Antibody Fv variants against a DjlA N-terminal domain-containing protein

The starting design was an antibody Fv that sat across a mostly helical surface of its target, a co-chaperone DjlA N-terminal domain-containing protein from Neisseriales. All structures and binding outcomes here were computed, not measured. Residues are numbered sequentially along each chain.

Target: MKTYLPNSPEAAASILSMFLLGNGDAYDDELDAFDRLRVYPLLGLTRKAFIEVFKTYCDNISDEADESGHIRLIDRERAERLFANVTDRKKRIVISALALDLCKADQQIQEGEMALLKHMLACWGLTLADIESEFVRP

Starting design: VH: QVQLVQSGAEVKKPGASVKVSCKAFGYNFTFYFIHWVRQAPGQGLEWVGWIIPLNGVTNYAQKFQGRVTMTRDTSISTAYMELSRLRSDDTAVYYCARNLLLTFRLDIWGQGTMVTVSS VL: DIQMTQSPSSVSASVGDRVTIACRASESIENFLNWYQQRPGKAPQLLIYAASRLQSGVPSRFSGSGSGTDFTLTINSLQPEDFATYYCQQSEGLFDTFGGGTKLEIK

Structure prediction before any mutation:
């Protein structure tokens, strides 16, 4: 698994790539939604640069195929390595808000994606209330 | 109380520059876009651009590319807009307004700063 | 750039009337459309977001509808304090654009 600089835009994009793949094969729609949501400038990336991180992530997990050629789309040890590479609290909150939106995107909350979100929050010592306190809507 | 407070009115000559400030109160400044919107006397609203205080990334309307610079100082929760090579048609009230990340609405506006450009 | 066209440019109406204001985008903006009210000498205030969502604290006589390219702001039972100029704004993607405004004058 390629490791990017700690707290880099690419470190954040790698985490989001994991959540994008958890949505199954519909990730093209989510990449288009990221343009409309202004996600790329929020991360400090262009769309092209984000897609290069996403492709790199997909290539890396393909190399982790098991004995039967099976690839785990969600893996705890991989996830924890990615989570450890982002230590800045404000960046963690932004990533968590984006991951939550990805889990809700099609009104089809995947049990595995929600479990991954809860695990990320636990690893970072965050709660859903912490995310909501930063993103209060009137 | 959540509010945006802008610097006072400015009178400038053509060719000069102006820098308007927008100080945020009562909320987490770094998680809201700051937009700048201007309004010439008797005219409608014109979007100038936005800045993301979290990382300093900016985006400007094409009309203002090369003449506008938006900055922020997160330690004092303040955004700035600087407009250079001023012309008489830059005379306007300049508003700042906030937009929560991942949303698309300007829910709180500053009081406006009148910038007058005259010979 | 996406152009936003408002109509009419002005309208006169009486207290209690129903008023509609139209906004058209030059290309589809889905529901990324907001409405603002600006009273004379004041900053704009948000009324409607996401085409039809009422901002907190805004009276229920205001409503928005539409998607794609054609949008409408409706004020039911017009009140004296509704004398103002109304702007639509598209917020899809990286650039924002305002409509030209509609001035509502109370008879």
């Amino acid at each position: 698994m390629k490791t990017y600089l700690p707290n880099s835009p690419e470190a954040a994009a790698s985490i989001l790539s994991m959540f994008l793949l958890g949505n199954g094969d519909a990730y093209d729609d989510e990449l288009d939604a990221f343009d409309r949501l202004r996600v790329y400038p929020l991360l400090g990336l262009t769309r092209k640069a984000f897609i290069e991180v996403f492709k790199t992530y997909c290539d890396n997990i393909s190399d982790e195929a098991d004995e039967s050629g099976h690839i785990r789309l969600i893996d705890r040890e991989r996830a924890e390595r990615l989570f450890a590479n982002v230590t800045d609290r404000k960046k963690r909150i932004v990533i968590s808000a984006l991951a939550l939106d990805l889990c809700k995107a099609d009104q089809q909350i995947q049990e595995g994606e929600m479990a991954l979100l809860k695990h990320m929050l636990a690893c970072w010592g965050l709660t859903l209330a912490d995310i909501e306190s930063e993103f209060v809507r009137p | 109380q959540v509010q945006l407070v802008q610097s006072g009115a400015e009178v400038k000559k053509p060719g000069a520059s102006v820098k308007v400030s927008c100080k945020a109160f009562g909320y987490n400044f770094t998680f809201y876009f700051i937009h700048w919107v201007r309004q010439a006397p008797g005219q409608g609203l014109e979007w100038v651009g936005w800045i993301i205080p979290l990382n300093g990334v900016t985006n400007y309307a094409q009309k203002f590319q090369g003449r506008v610079t938006m900055t922020r100082d997160t330690s004092i929760s303040t955004a700035y807009m600087e407009l250079s090579r001023l012309r008489s048609d830059d005379t306007a009230v300049y508003y700042c307004a906030r937009n929560l990340l991942l949303t698309f609405r300007l829910d709180i506006w500053g009081q406006g700063t009148m910038v007058t450009v005259s010979s | 750039d996406i152009q936003m066209t408002q109509s009419p440019s002005s309208v006169s109406a009486s207290v209690g009337d129903r008023v509609t204001i139209a906004c058209r985008a030059s290309e589809s903006i889905e529901n990324f459309l907001n409405w603002y009210q600006q009273r004379p000498g004041k900053a704009p205030q948000l009324l409607i977001y996401a085409a039809s969502r009422l901002q907190s604290g805004v009276p229920s006589r205001f409503s928005g509808s539409g998607s794609g390219t054609d949008f409408t702001l409706t004020i039911n039972s017009l009140q004296p304090e509704d004398f103002a100029t109304y702007y639509c704004q598209q917020s899809e993607g990286l650039f924002d654009t305002f409509g030209g405004g509609t001035k509502l004058e109370i008879k």

The heavy-chain loops covered a largely nonpolar patch that included target Pro41, Leu42, Val94, Leu98 and Phe135. The light chain lay against target Arg36, while both chains surrounded target Arg38, which formed a salt bridge with light-chain Asp96. Each design was compared with the parent sequence, meaning the best one up to that point.

The first design carried heavy-chain Leu100→Trp in CDR-H3, where the leucine had rested on target Phe135. The replacement was predicted to destabilize the complex. No reliable pose emerged, so the new contacts were unknown, though the indole may have been too bulky for the site.

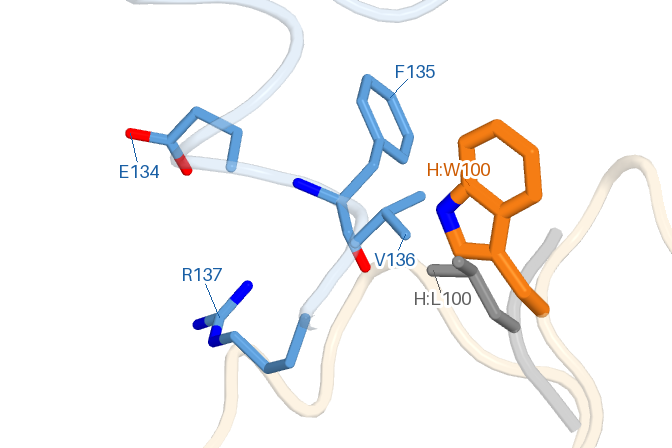
Heavy-chain Leu100→Trp is shown with the old side chain in gray, the new one in orange, and target Glu134, Phe135, Val136 and Arg137 in blue. Each close-up shows one of several predicted models, with close polar atoms joined by dashes; only those that persist from model to model count as bonds in the text.

Heavy-chain Leu101→Ile altered the next CDR-H3 residue, which had touched target Leu42 and Phe135. This was predicted to stabilize the complex, and the design became the parent sequence. Isoleucine kept those partners and added target Val94, while heavy-chain Leu54 lost contact with target Lys90. Branching closer to the backbone probably suited this nonpolar surface.

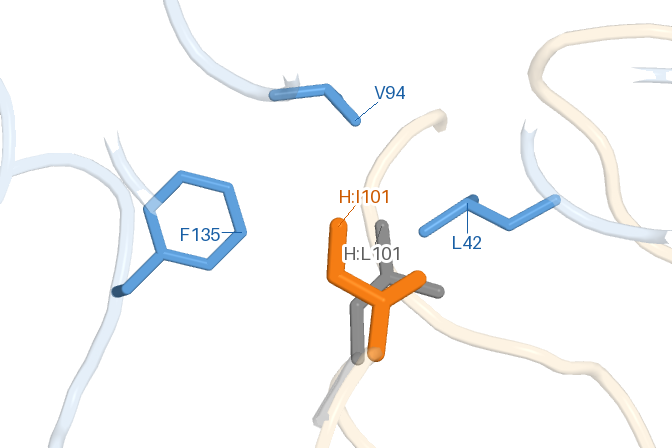
Heavy-chain Leu101→Ile is shown with target Leu42, Val94 and Phe135.

In CDR-H2, heavy-chain Ile52→Trp enlarged a side chain that had lain against target Pro41 and Leu42. A large destabilization was predicted. The variant could not be placed with confidence, but a plausible explanation is that tryptophan did not fit where the loop approached the target so closely.

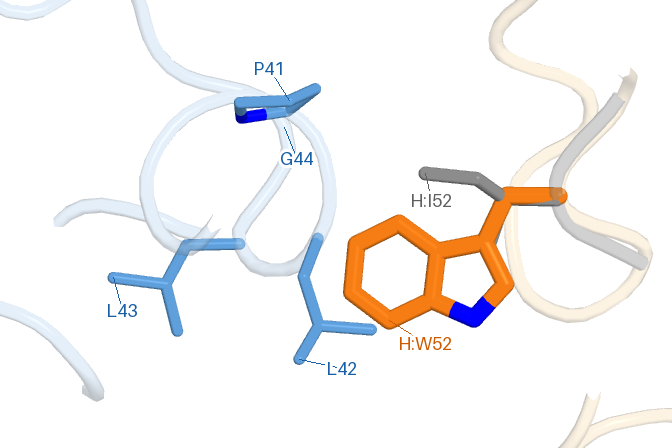
Heavy-chain Ile52→Trp is overlaid on the parent pose beside target Pro41, Leu42, Leu43 and Gly44.

Heavy-chain Arg105→Trp replaced a CDR-H3 arginine that had only grazed target Val136. It was predicted to stabilize the complex greatly and joined Ile101 in the parent sequence. The tryptophan made no persistent target contact. Elsewhere, heavy-chain Leu54 regained target Lys90 and heavy-chain Val57 left target Pro41. These contacts did not explain the gain, which may have come from better support of the loop or removal of a positive charge.

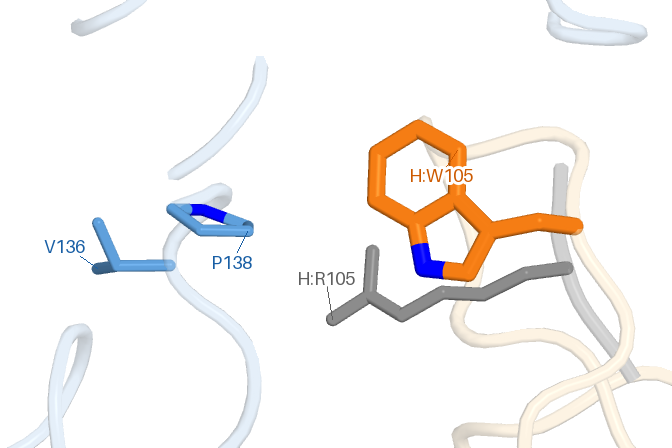
Heavy-chain Arg105→Trp is shown with target Val136 and Pro138.

Light-chain Ser91→Asp put an acid in CDR-L3, at a position whose backbone had hydrogen-bonded to target Arg38. The complex was predicted to be strongly destabilized. The backbone bond survived, but target Arg36 lost its salt bridge to light-chain Glu30 and its packing with light-chain Phe32. Another negative charge in an already acidic loop may have disturbed the local arrangement.

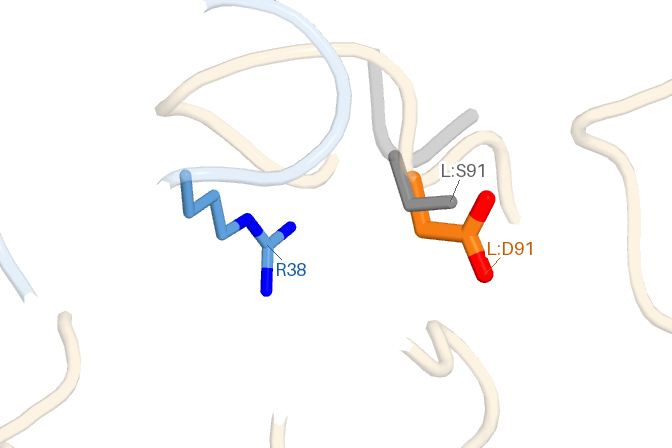
Light-chain Ser91→Asp is shown with target Arg38.

In CDR-H1, heavy-chain Thr30→Lys changed a residue that had leaned on target Lys90. The prediction was a marked destabilization. The new lysine still touched Lys90, suggesting that the cost lay in bringing like charges together.

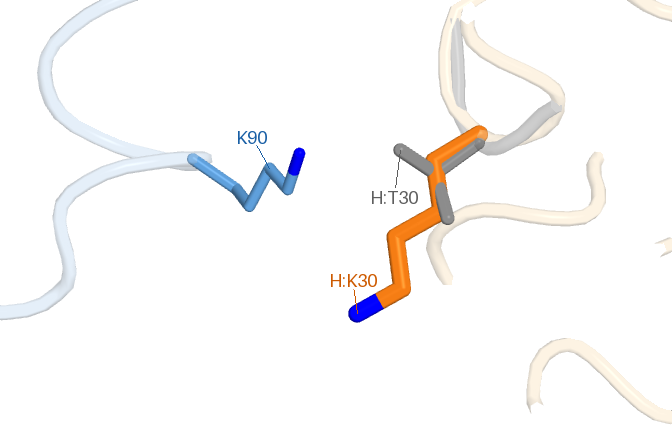
Heavy-chain Thr30→Lys is shown with target Lys90.

Heavy-chain Asn55→Ser shortened a CDR-H2 side chain that had hydrogen-bonded to the backbone of target Pro41 and Leu42. This was predicted to destabilize the complex substantially. Serine bonded only to Pro41, and heavy-chain Leu54 came away from target Lys90. A short hydroxyl apparently could not span the backbone groups that the amide had reached.

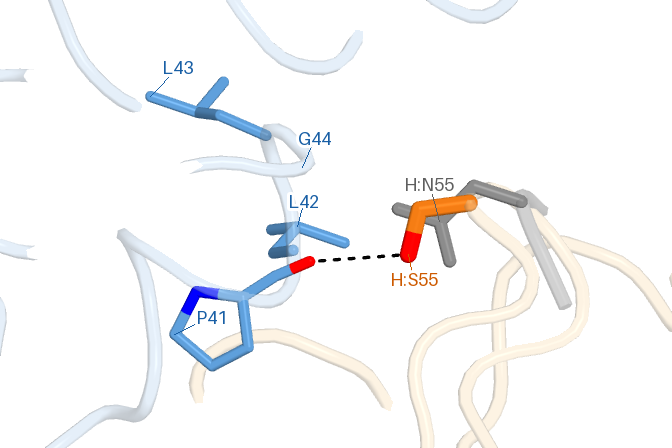
Heavy-chain Asn55→Ser is shown with target Pro41, Leu42, Leu43 and Gly44.

Beside it, heavy-chain Leu54→Asn placed a polar group where leucine had packed against target Lys90. Destabilization was predicted. Asparagine found no lasting partner on the target, probably because an amide was a poorer match for the hydrocarbon stem of the lysine.

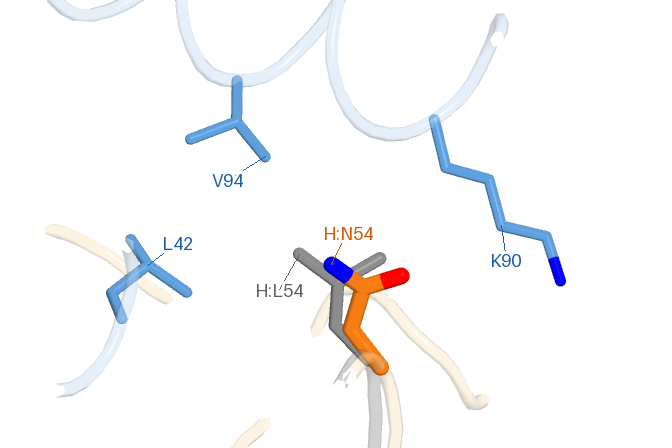
Heavy-chain Leu54→Asn is shown with target Leu42, Lys90 and Val94.

Heavy-chain Thr103→Gln lengthened a CDR-H3 residue that had made no consistent target contact. Predicted stability was essentially unchanged, and the parent sequence kept threonine. Glutamine hydrogen-bonded to the backbone of target Val136, and a bond formed between the backbones of light-chain Gly93 and target Arg36. These may have done little more than replace bonds to water.

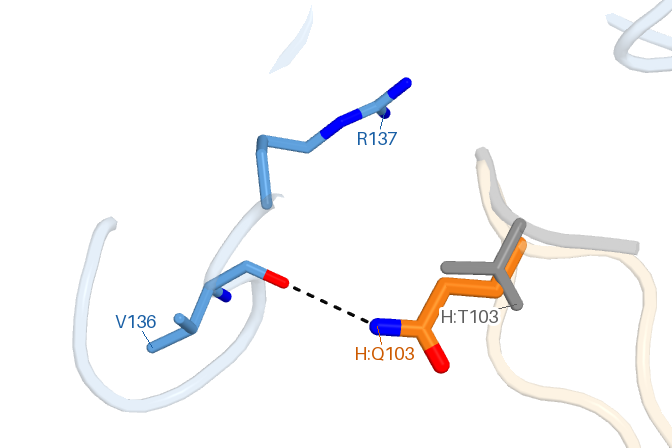
Heavy-chain Thr103→Gln is shown with target Val136 and Arg137.

Heavy-chain Leu100→Tyr returned to the CDR-H3 leucine on target Phe135. The replacement was predicted to destabilize the complex severely. Tyrosine still met Phe135, and hydrogen bonds appeared between heavy-chain Thr30 and target Lys90 and between the backbones of light-chain Gly93 and target Arg36. The contacts did not account for the loss, but together with the tryptophan result it suggested a site unsuited to large aromatic rings.

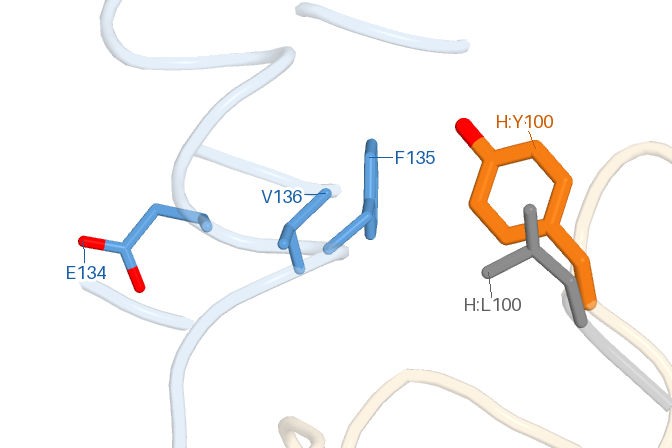
Heavy-chain Leu100→Tyr is shown with target Glu134, Phe135 and Val136.

Light-chain Glu92→Tyr replaced a CDR-L3 glutamate that had lain along target Arg36 without forming a salt bridge. Predicted to stabilize the complex, it was carried into the parent sequence. Tyrosine also lay against Arg36, and heavy-chain Val57 returned to target Pro41. The ring probably offered the arginine a broader surface, perhaps with some cation–π attraction.

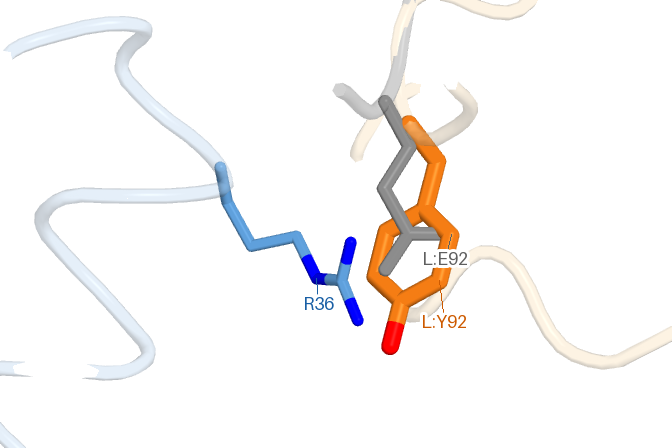
Light-chain Glu92→Tyr is shown with target Arg36.

Heavy-chain Asn55→Met removed the CDR-H2 amide that had bonded to the backbone of target Pro41 and Leu42. The predicted destabilization was large. Methionine instead touched target Leu43, Gly44 and Lys91, and heavy-chain Ile52 lost target Pro41. Heavy-chain Asn99 gained a hydrogen bond to target Arg38, and heavy-chain Phe104 met target Leu37. The added contacts seemingly could not make up for the missing bonds to the target backbone.

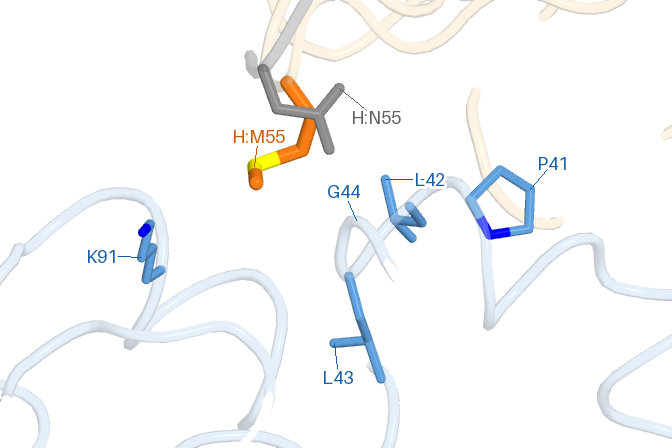
Heavy-chain Asn55→Met is shown with target Pro41, Leu42, Leu43, Gly44 and Lys91.

In CDR-H3, heavy-chain Leu102→Tyr changed a residue seated on target Ala97 and Leu98. It was predicted to destabilize the complex greatly. Tyrosine kept Leu98, lost Ala97 and reached target Leu37, Val39 and Asp101. The longer, polar-tipped side chain probably could not settle beside the alanine as leucine had.

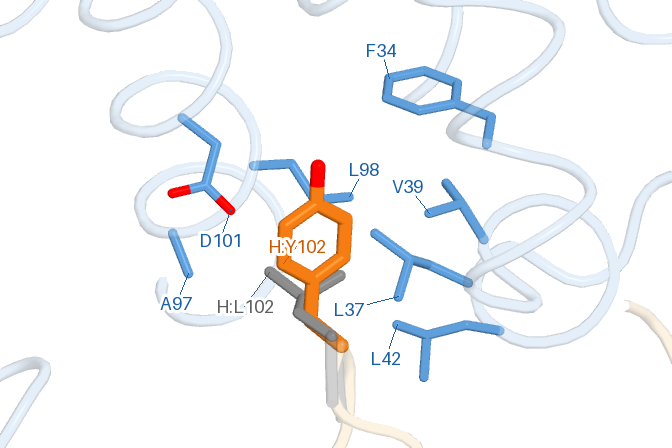
Heavy-chain Leu102→Tyr is shown with target Phe34, Leu37, Val39, Leu42, Ala97, Leu98 and Asp101.

Heavy-chain Asn55→Thr put a branched, hydroxyl-bearing residue where asparagine had bridged the backbone of target Pro41 and Leu42. A strong destabilization was predicted. Like serine, threonine bonded only to Pro41, and heavy-chain Leu54 lost target Lys90. This again pointed to a need for the reach and geometry of the amide.

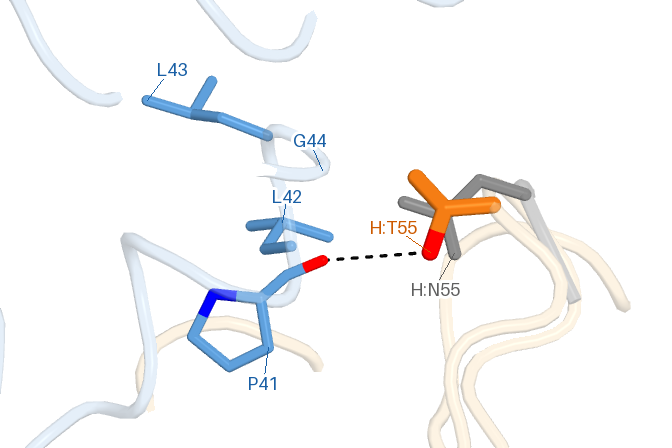
Heavy-chain Asn55→Thr is shown with target Pro41, Leu42, Leu43 and Gly44.

Light-chain Phe32→Gln took away a CDR-L1 ring that had covered target Arg36 and Leu37. This was predicted to destabilize the complex. Glutamine merely brushed Arg36, presumably because a flexible polar chain could not supply the same flat packing surface.

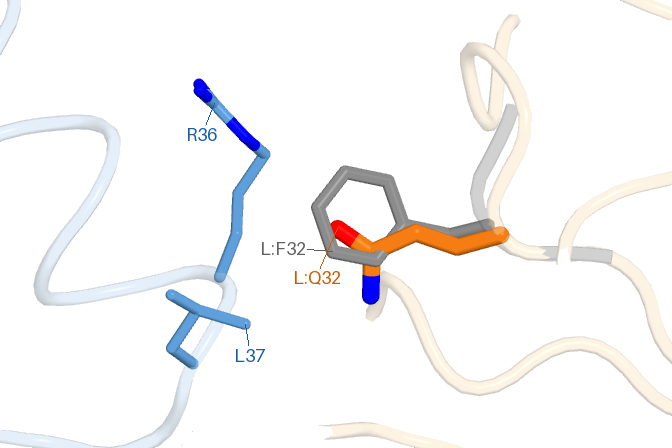
Light-chain Phe32→Gln is shown with target Arg36 and Leu37.

Heavy-chain Phe33→Gln made the same exchange in CDR-H1, where the ring had rested against target Arg38. Here the complex was predicted to be greatly destabilized. Glutamine hydrogen-bonded to Arg38, but that bond was apparently worth less than an aromatic face beside the arginine.

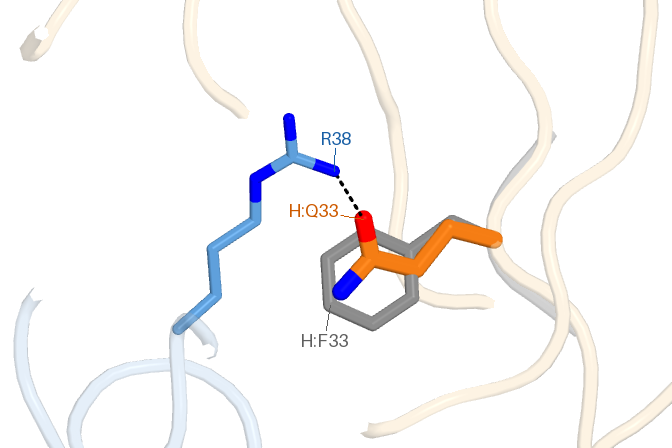
Heavy-chain Phe33→Gln is shown with target Arg38.

The best design overall combined heavy-chain Leu101→Ile, heavy-chain Arg105→Trp and light-chain Glu92→Tyr. Its interface was modelled with confidence, and its complex was predicted to be far more stable than that of the starting design.

Final design: VH: QVQLVQSGAEVKKPGASVKVSCKAFGYNFTFYFIHWVRQAPGQGLEWVGWIIPLNGVTNYAQKFQGRVTMTRDTSISTAYMELSRLRSDDTAVYYCARNLILTFWLDIWGQGTMVTVSS VL: DIQMTQSPSSVSASVGDRVTIACRASESIENFLNWYQQRPGKAPQLLIYAASRLQSGVPSRFSGSGSGTDFTLTINSLQPEDFATYYCQQSYGLFDTFGGGTKLEIK

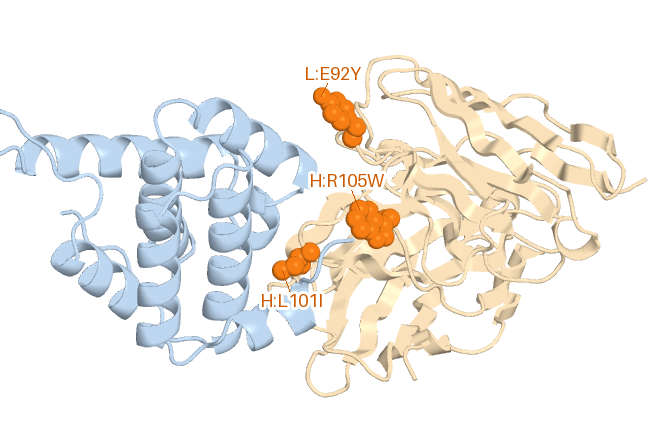
The whole final complex is shown with the target in pale blue, the Fv in pale orange and the side chains that differ from the start as orange spheres.

On the nonpolar patch of this target, the predictions favored branched aliphatic side chains from the heavy chain: Ile52 on target Pro41 and Leu42, Leu100 and Ile101 on target Phe135, and Leu102 on target Ala97 and Leu98. They also favored heavy-chain Leu54 against target Lys90, and heavy-chain Asn55 for bonding to the target backbone at Pro41 and Leu42. Tryptophan was preferred to arginine at heavy-chain position 105, although it had no lasting target contact.

Around the target arginines, the predictions favored aromatic rings, with light-chain Phe32 and Tyr92 at Arg36 and heavy-chain Phe33 at Arg38. Packing by heavy-chain Phe31 and Trp50 and the salt bridge from light-chain Asp96 also featured in the final interface, but were never varied. The predictions argued against large aromatics at heavy-chain positions 52, 100 and 102, a positive charge beside target Lys90, an acid at light-chain position 91, and trading established nonpolar or aromatic packing for an amide.